A binder for this site on the TonB C-terminal domain-containing protein from Sphaerotilaceae had to deal with two kinds of chemistry at once. Strands and a neighboring loop presented greasy valine, leucine and isoleucine side chains, while arginines and acidic residues lay among and around them. Covering a greasy surface is generally favorable, but taking water away from a charge has a cost unless a partner replaces it.

The target sequence: MIPPAPVPAPAPLLGVNGLPLPKTPRTAAELRQQAAERMVAANPTHSYMGKPQDILLAIPVLEVELHADGSIKRINVLRRPGQAPETLQIAIEALHRAAPFGDVSHLPTPWTFIETFLFNDDRKFKPRTLDGG

The starting design, a 66-residue minibinder: QLSREEIIYRMILRLVDLLYELNREGRIKEMEETLKIIEKLAKKIPDDKDAQWFLRRYKKVFKRAQ

The predicted pose of the binder on its target:
Amino acid sequence: MIPPAPVPAPAPLLGVNGLPLPKTPRTAAELRQQAAERMVAANPTHSYMGKPQDILLAIPVLEVELHADGSIKRINVLRRPGQAPETLQIAIEALHRAAPFGDVSHLPTPWTFIETFLFNDDRKFKPRTLDGG
Amino acid sequence: QLSREEIIYRMILRLVDLLYELNREGRIKEMEETLKIIEKLAKKIPDDKDAQWFLRRYKKVFKRAQ
């Protein structure tokens, strides 16, 4: 049997959520940035990336505690939405779809990040971390 | 255990909740006073981008209501 030709480099591995495996963040800022990017990528029907409307529907604030491997340990609600209470559940589900967030074992404890969810009238969020202004 | 900066940020979040309640009740002078307190707290944590985002946002909203 003739040996097959050399195989080209394999495609990147995908996680169970259909995203590439998370990179290991080097800093808390990289953790926040990657987590926000993953939330948008994992939630294409519930997120947006354009300029937030001037008067937002809801602005829940969540703190995410992580295990060392970047999986979700606990989600703390730092601020509930002032209206449209269903946006809180949308945000929580979006976090679960985007997990894991990368190995954080080398970062200082506690392993947490905060995200502010900028919900528009269509009940789609933009992470504040990705909003330039 | 929360750091000093985390405590300040959580205080800002509670004051944002108060702004919404005061707005619902039409208490504009108290909203102005509350926004001044938010600004003072946010200046104690100038590197906290979440705190600065809230400050910029609610200053913009208040300016438009004038």
């Amino acid at each position: 049997m003739i040996p097959p030709a050399p195989v080209p480099a394999p495609a990147p591995l995908l996680g169970v959520n259909g995203l590439p495996l998370p990179k290991t963040p080097r800093t808390a800022a990289e953790l926040r940035q990657q987590a926000a990017e993953r939330m948008v990528a994992a939630n294409p029907t519930h997120s947006y990336m354009g300029k937030p409307q001037d008067i937002l529907l809801a602005i829940p604030v969540l703190e995410v505690e992580l295990h060392a491997d970047g999986s979700i340990k606990r989600i703390n609600v730092l601020r509930r939405p002032g209206q449209a209470p269903e946006t809180l559940q949308i945000a929580i589900e979006a976090l679960h779809r985007a997990a894991p967030f990368g190995d954080v074992s080398h970062l200082p404890t506690p392993w947490t990040f905060i995200e502010t969810f900028l919900f528009n009238d269509d009940r789609k969020f933009k992470p504040r971390t990705l909003d330039g202004g | 255990q929360l750091s000093r900066e985390e405590i300040i940020y959580r205080m800002i979040l509670r004051l944002v909740d108060l702004l919404y309640e005061l707005n619902r009740e039409g208490r504009i002078k108290e909203m102005e006073e509350t926004l001044k307190i938010i600004e003072k707290l946010a200046k104690k944590i100038p590197d906290d981008k979440d705190a600065q985002w809230f400050l910029r946002r609610y200053k913009k909203v208040f300016k438009r209501a004038q």

All structures and outcomes here were computed, and none was confirmed by experiment.

The binder began with two helices against the target. On helix 1, L13 rested on the target's V61, L78 and R79, while R10 and D17 formed salt bridges with target E63 and R79, respectively. On helix 3, W53 and F54 covered the hydrophobic patch around target I59, D50 paired with target R32 and R128, and K60 and R64 paired with target D54. Each step mutated the best design so far, called the parent, and was judged against it.

Step 1 was Y20->R, on helix 1. Following this mutation, the complex showed severely impaired predicted binding. The tyrosine had only grazed target I59 and R79, and the arginine variant could not be placed on the target with confidence. Repulsion from target R79 was a plausible cause, though without a reliable pose it remained an inference. The starting design stayed on as the parent.

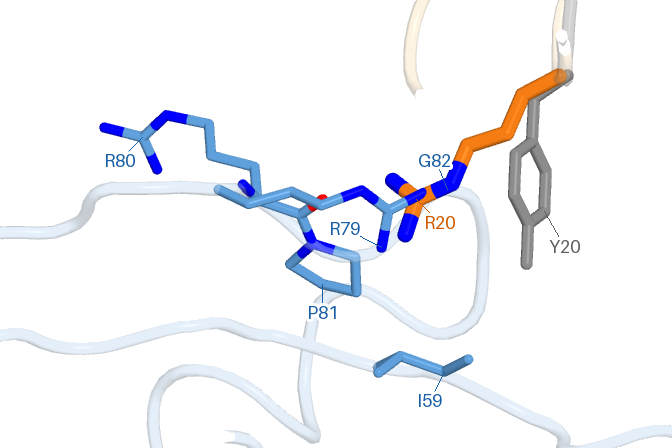
Y20->R, with the variant laid onto the parent's pose, showing the old side chain in gray, the new one in orange and target I59, R79, R80, P81 and G82 in blue. Only one of the repeated predictions is pictured each time, with dashes for its possible hydrogen bonds; the text goes by what most predictions agree on, which may be fewer bonds.

Step 2 was Y58->P, on helix 3, and our model estimated that it greatly boosted binding. The tyrosine had brushed target I59, whereas the proline made no lasting contact, and the binder's W53 lost its hydrogen bond to target D131. These contacts did not explain the gain. Proline lacks a backbone amide hydrogen and tends to bend or break helices, so it may have altered how helix 3 sat. P58 was carried forward.

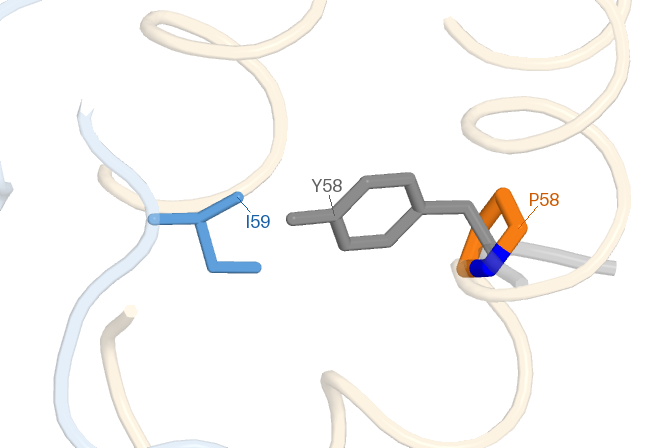
Y58->P beside target I59.

Step 3 made L19->F on helix 1, a variant predicted to bind the target more avidly than the parent. Neither side chain touched the target consistently. Elsewhere, the salt bridge from binder R64 to target D54, seen in the starting design, reappeared. Any benefit of the larger ring was probably indirect, perhaps through packing within the binder. F19 joined P58 in the parent.

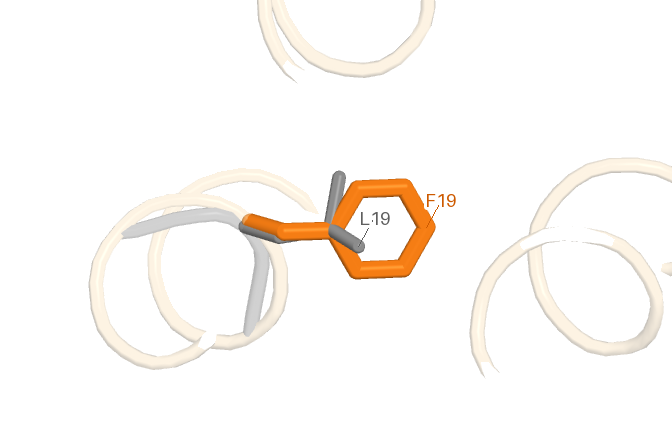
L19->F, with no target residue near enough to be drawn.

Step 4 combined Y9->F, Y20->E and R57->Y. After these mutations, the binder was expected to bind tighter. Y9 had skimmed target V61 and T116, while F9, without the hydroxyl, settled against target V61 and I114. E20 formed a salt bridge with target R79, joining the binder's D17 at that arginine.

On helix 3, R57 had hydrogen-bonded to the backbone of target Q53 and D54. Y57 instead lay against target I55, L56 and I59 and hydrogen-bonded to the backbone of L56, a sensible match for a loop offering both greasy side chains and exposed backbone. The binder's D50 also gained contacts with target T116 and R128, and its F54 with target R79. No single mutation could take the credit, and all three passed into the new parent.

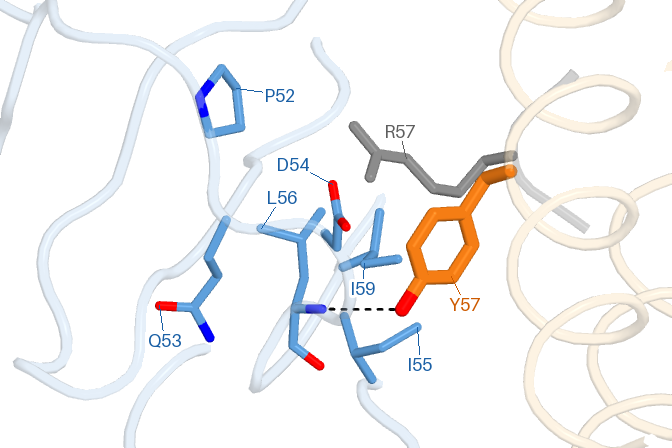
R57->Y among target P52, Q53, D54, I55, L56 and I59.

Step 5, R10->K on helix 1, was classed as affinity-neutral by the prediction. The arginine's salt bridge with target E63 disappeared, and the shorter lysine made only a glancing contact with target L78. Binder L13 picked up packing against target V61. Either the bridge was worth little or the new packing offset its loss. The parent kept R10.

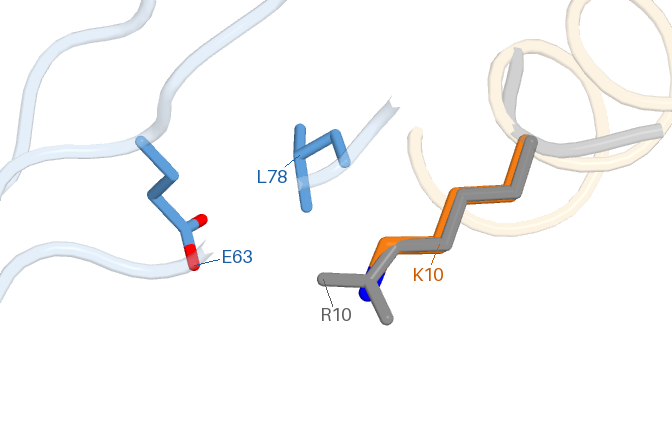
R10->K near target E63 and L78.

Step 6 was Y57->M, and for this variant the computed affinity declined. Methionine still leaned on target I59 but gave up the packing with target I55 and L56, along with the backbone hydrogen bond. Binder W53 also traded target I59 for P52. A flexible hydrophobic chain apparently could not stand in for the broad ring and polar tip of tyrosine, so Y57 stayed.

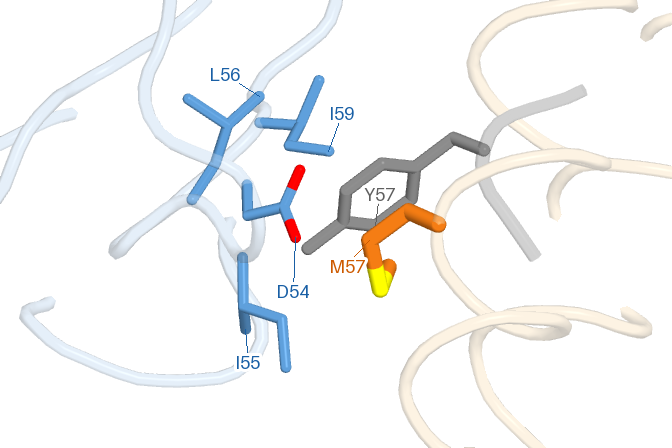
Y57->M against target D54, I55, L56 and I59.

Following D50->A in step 7, the modelled complex showed essentially unchanged binding. This helix 3 aspartate had looked important, with salt bridges to target R32 and R128, a hydrogen bond to T116 and packing against I114 and R128. Alanine merely rested against R128. However, the aspartate had also sat near the like-charged target E115, and that repulsion, plus the cost of shedding water, may have cancelled its attractions. The parent retained D50.

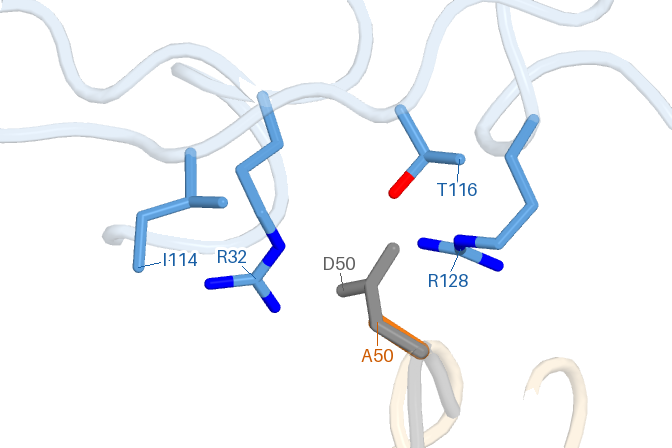
D50->A with target R32, I114, T116 and R128.

Step 8 was E20->D, which our model estimated did not appreciably change binding. The shorter acid still formed the salt bridge with target R79, suggesting that charge mattered more than reach at this position. Binder D50 lost its hydrogen bond to target T116 and its packing against R128 at no evident cost. E20 remained in the parent.

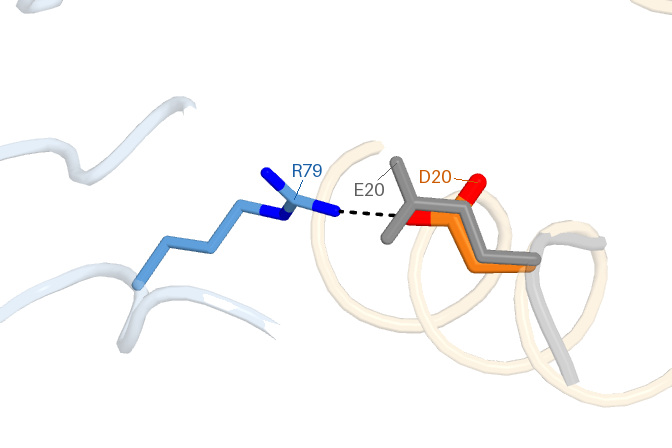
E20->D next to target R79.

Step 9 brought together V16->I, F54->L and Y57->K, and the variant was predicted to bind less avidly than the parent. Binder position 16 only brushed target R79 with either side chain. L54 kept the phenylalanine's contacts with target I59, V61 and R79 but missed T116. K57 held on to target I55 alone and lost the backbone hydrogen bond. Thinner coverage of the hydrophobic patch was a reasonable explanation, though the blame could not be divided. None of the mutations was kept.

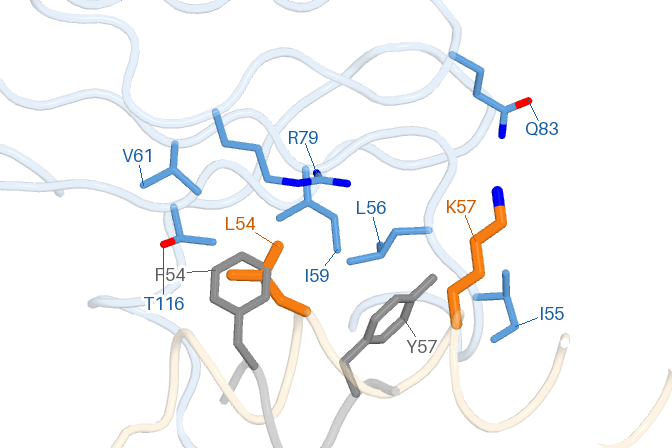
F54->L and Y57->K, with target residues including I55, L56, I59, V61, R79 and T116.

After D17->E, E20->S and D50->S in step 10, the binder was expected to bind far more loosely. Its pose shifted, and the salt bridges from positions 17 and 20 to target R79 vanished. E17 now grazed target R128, S20 had no stable partner, and S50 lay on target V61, away from the arginines that D50 had held. Since alanine had been tolerated at position 50, losing the hold on target R79 seemed the likelier cause, but this step did not isolate it. The parent stood.

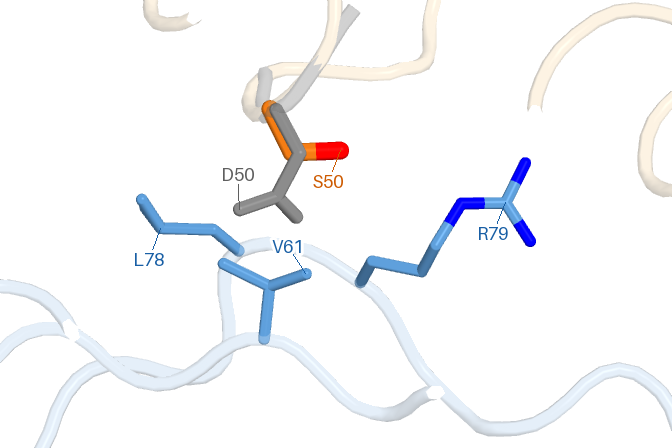
D50->S, with the old binder laid onto the new pose, near target V61, L78 and R79.

Step 11 combined E20->R, Y57->S and P58->Y, a set predicted to be strongly affinity-reducing. R20 lay against target G82 and put a positive charge beside target R79, where there had been a salt bridge. The small S57 gave up the tyrosine's hold on the loop and scarcely reached target D54. Y58 lightly touched target I59 and R79, reversing the favorable mutation of step 2. Each change could have contributed, and all were discarded.

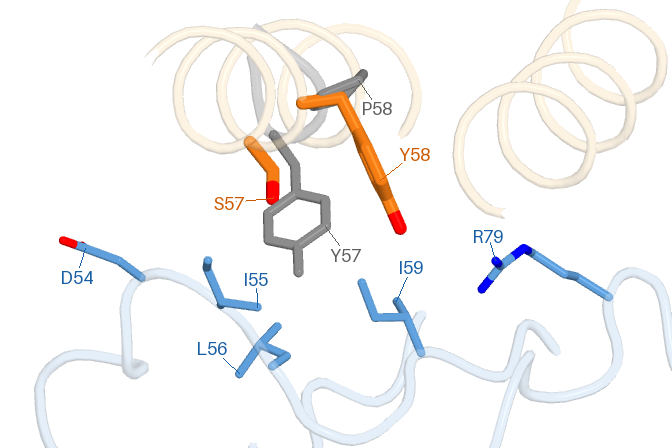
Y57->S and P58->Y with target D54, I55, L56, I59 and R79.

For F54->V, the variant of step 12, predicted affinity fell. The phenylalanine had spanned target I59, V61, R79 and T116, whereas valine made no persistent contact with the target. Although hydrophobic, valine was probably too short to reach that surface from helix 3. The parent kept F54.

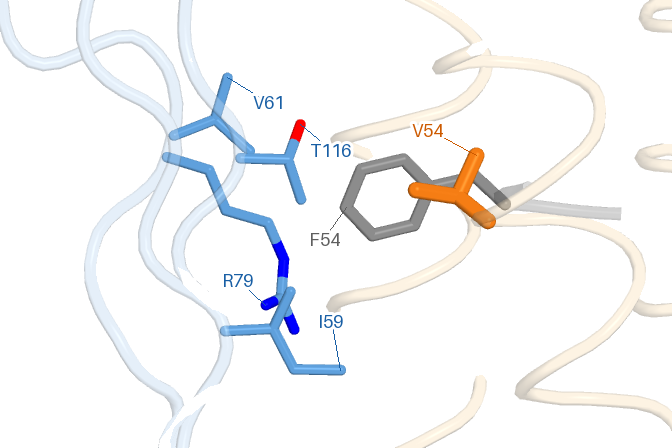
F54->V facing target I59, V61, R79 and T116.

Following V16->E on helix 1 in step 13, the complex showed about the same computed binding. Valine had hardly reached target R79, and glutamate lay against it without forming a salt bridge. With the binder's D17 and E20 already paired to that arginine, another acid may have had little to add. The mutation was not adopted.

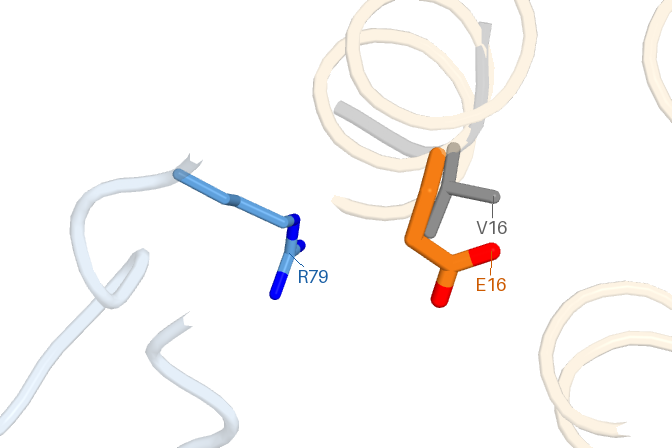
V16->E beside target R79.

In step 14, our model estimated that R64->K left binding much as it was. Near the end of helix 3, lysine preserved both the salt bridge with target D54 and the packing against target I55. Either long, positively charged side chain seemed able to do this job, and the parent kept its arginine.

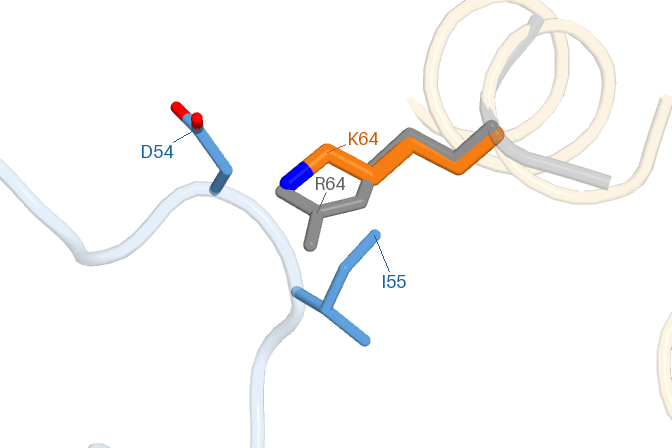
R64->K with target D54 and I55.

After W53->Q in step 15, the binder was expected to bind about as before. Tryptophan had covered target L56, I59, L118 and R128, and glutamine kept only L118 and R128. Binder Y57 also lost its packing and hydrogen bond with target L56. New contacts, from binder K49 to target R128 and from the binder's own V61 to target I55, may have compensated, though the contacts alone gave no clear account of this tolerance. W53 was retained.

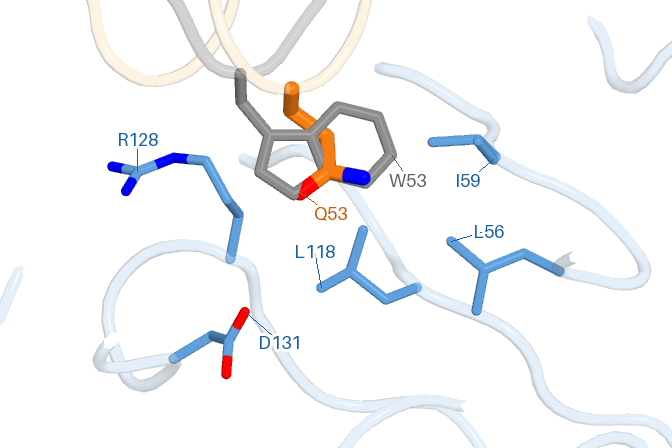
W53->Q among target L56, I59, L118, R128 and D131.

Step 16, F54->M, came out as affinity-neutral in the prediction. Methionine made only light contact with target I59, V61 and T116, where the ring had packed firmly, and it did not touch R79. Set beside the valine result, this suggested that a hydrophobic side chain long enough to reach the patch could suffice without being aromatic. The parent was unchanged.

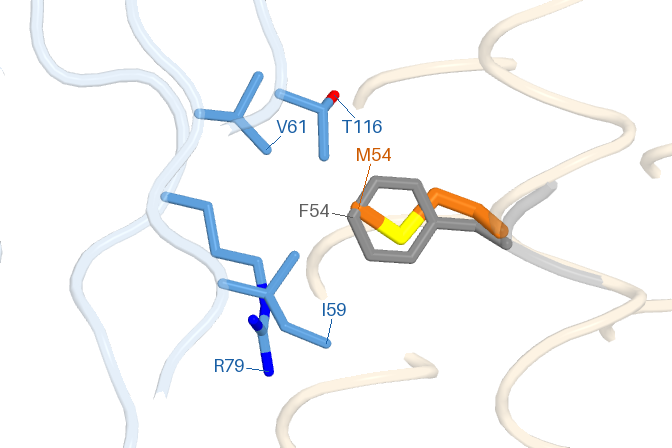
F54->M facing target I59, V61, R79 and T116.

Step 17 combined D50->E, F54->N and Y57->N, and for this variant the modelled affinity dropped steeply. E50 preserved the salt bridges with target R32 and R128. N57 kept the tyrosine's contacts with target I55, L56 and I59, including the backbone hydrogen bond, though with a much smaller side chain. N54 exchanged its hydrophobic packing for a hydrogen bond to target R79. Small polar amides probably covered the greasy patch poorly even where contacts survived, but the individual effects could not be separated. The variant was dropped.

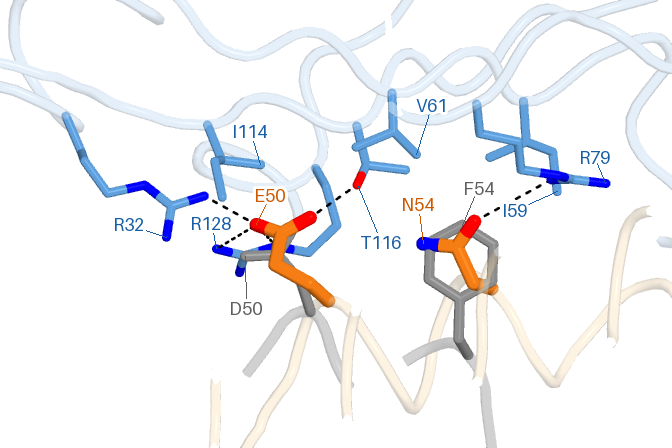
D50->E and F54->N with target R32, I59, V61, R79, I114, T116 and R128.

The best design overall was the one made in step 4, carrying Y9->F, L19->F, Y20->E, R57->Y and Y58->P. It was predicted to bind far better than the starting design, and its interface was modelled with confidence.

Its sequence: QLSREEIIFRMILRLVDLFEELNREGRIKEMEETLKIIEKLAKKIPDDKDAQWFLRYPKKVFKRAQ

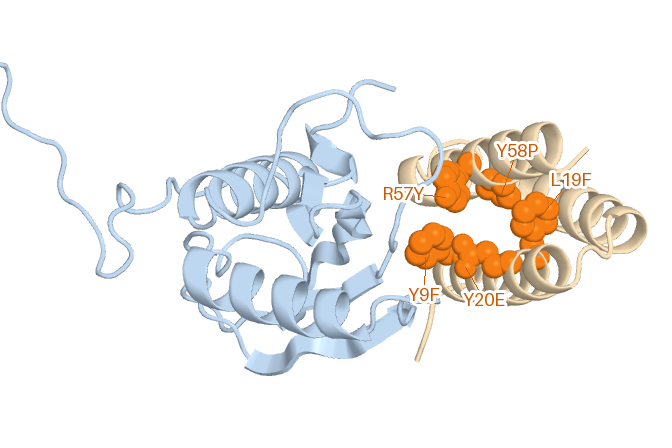
The whole final complex, with the target in pale blue, the binder in pale orange and the side chains that differ from the start as orange spheres.

Taken together, the predictions favored a binder that covered the target's hydrophobic patch and met its R79 with negative charge. On helix 3, that meant phenylalanine or methionine at position 54, reaching toward target I59 and V61, and tyrosine at 57, lying along target I55, L56 and I59. On helix 1, it meant aspartate at 17 and either acid at 20, with F9 and L13 against the target's strands, although the separate contributions of positions 9, 13 and 17 were never tested. The predictions also favored the binder's P58 and F19, neither of which made steady contact with the target.

Binder positions 10, 16, 50, 53 and 64 each tolerated the one substitution tried there alone, so a busy set of contacts did not always mark an essential residue. What the predictions disfavored was arginine at 20, a side chain as short as valine at 54, methionine in place of tyrosine at 57, and combinations that stripped the salt bridges from target R79 or put small polar residues over the hydrophobic patch.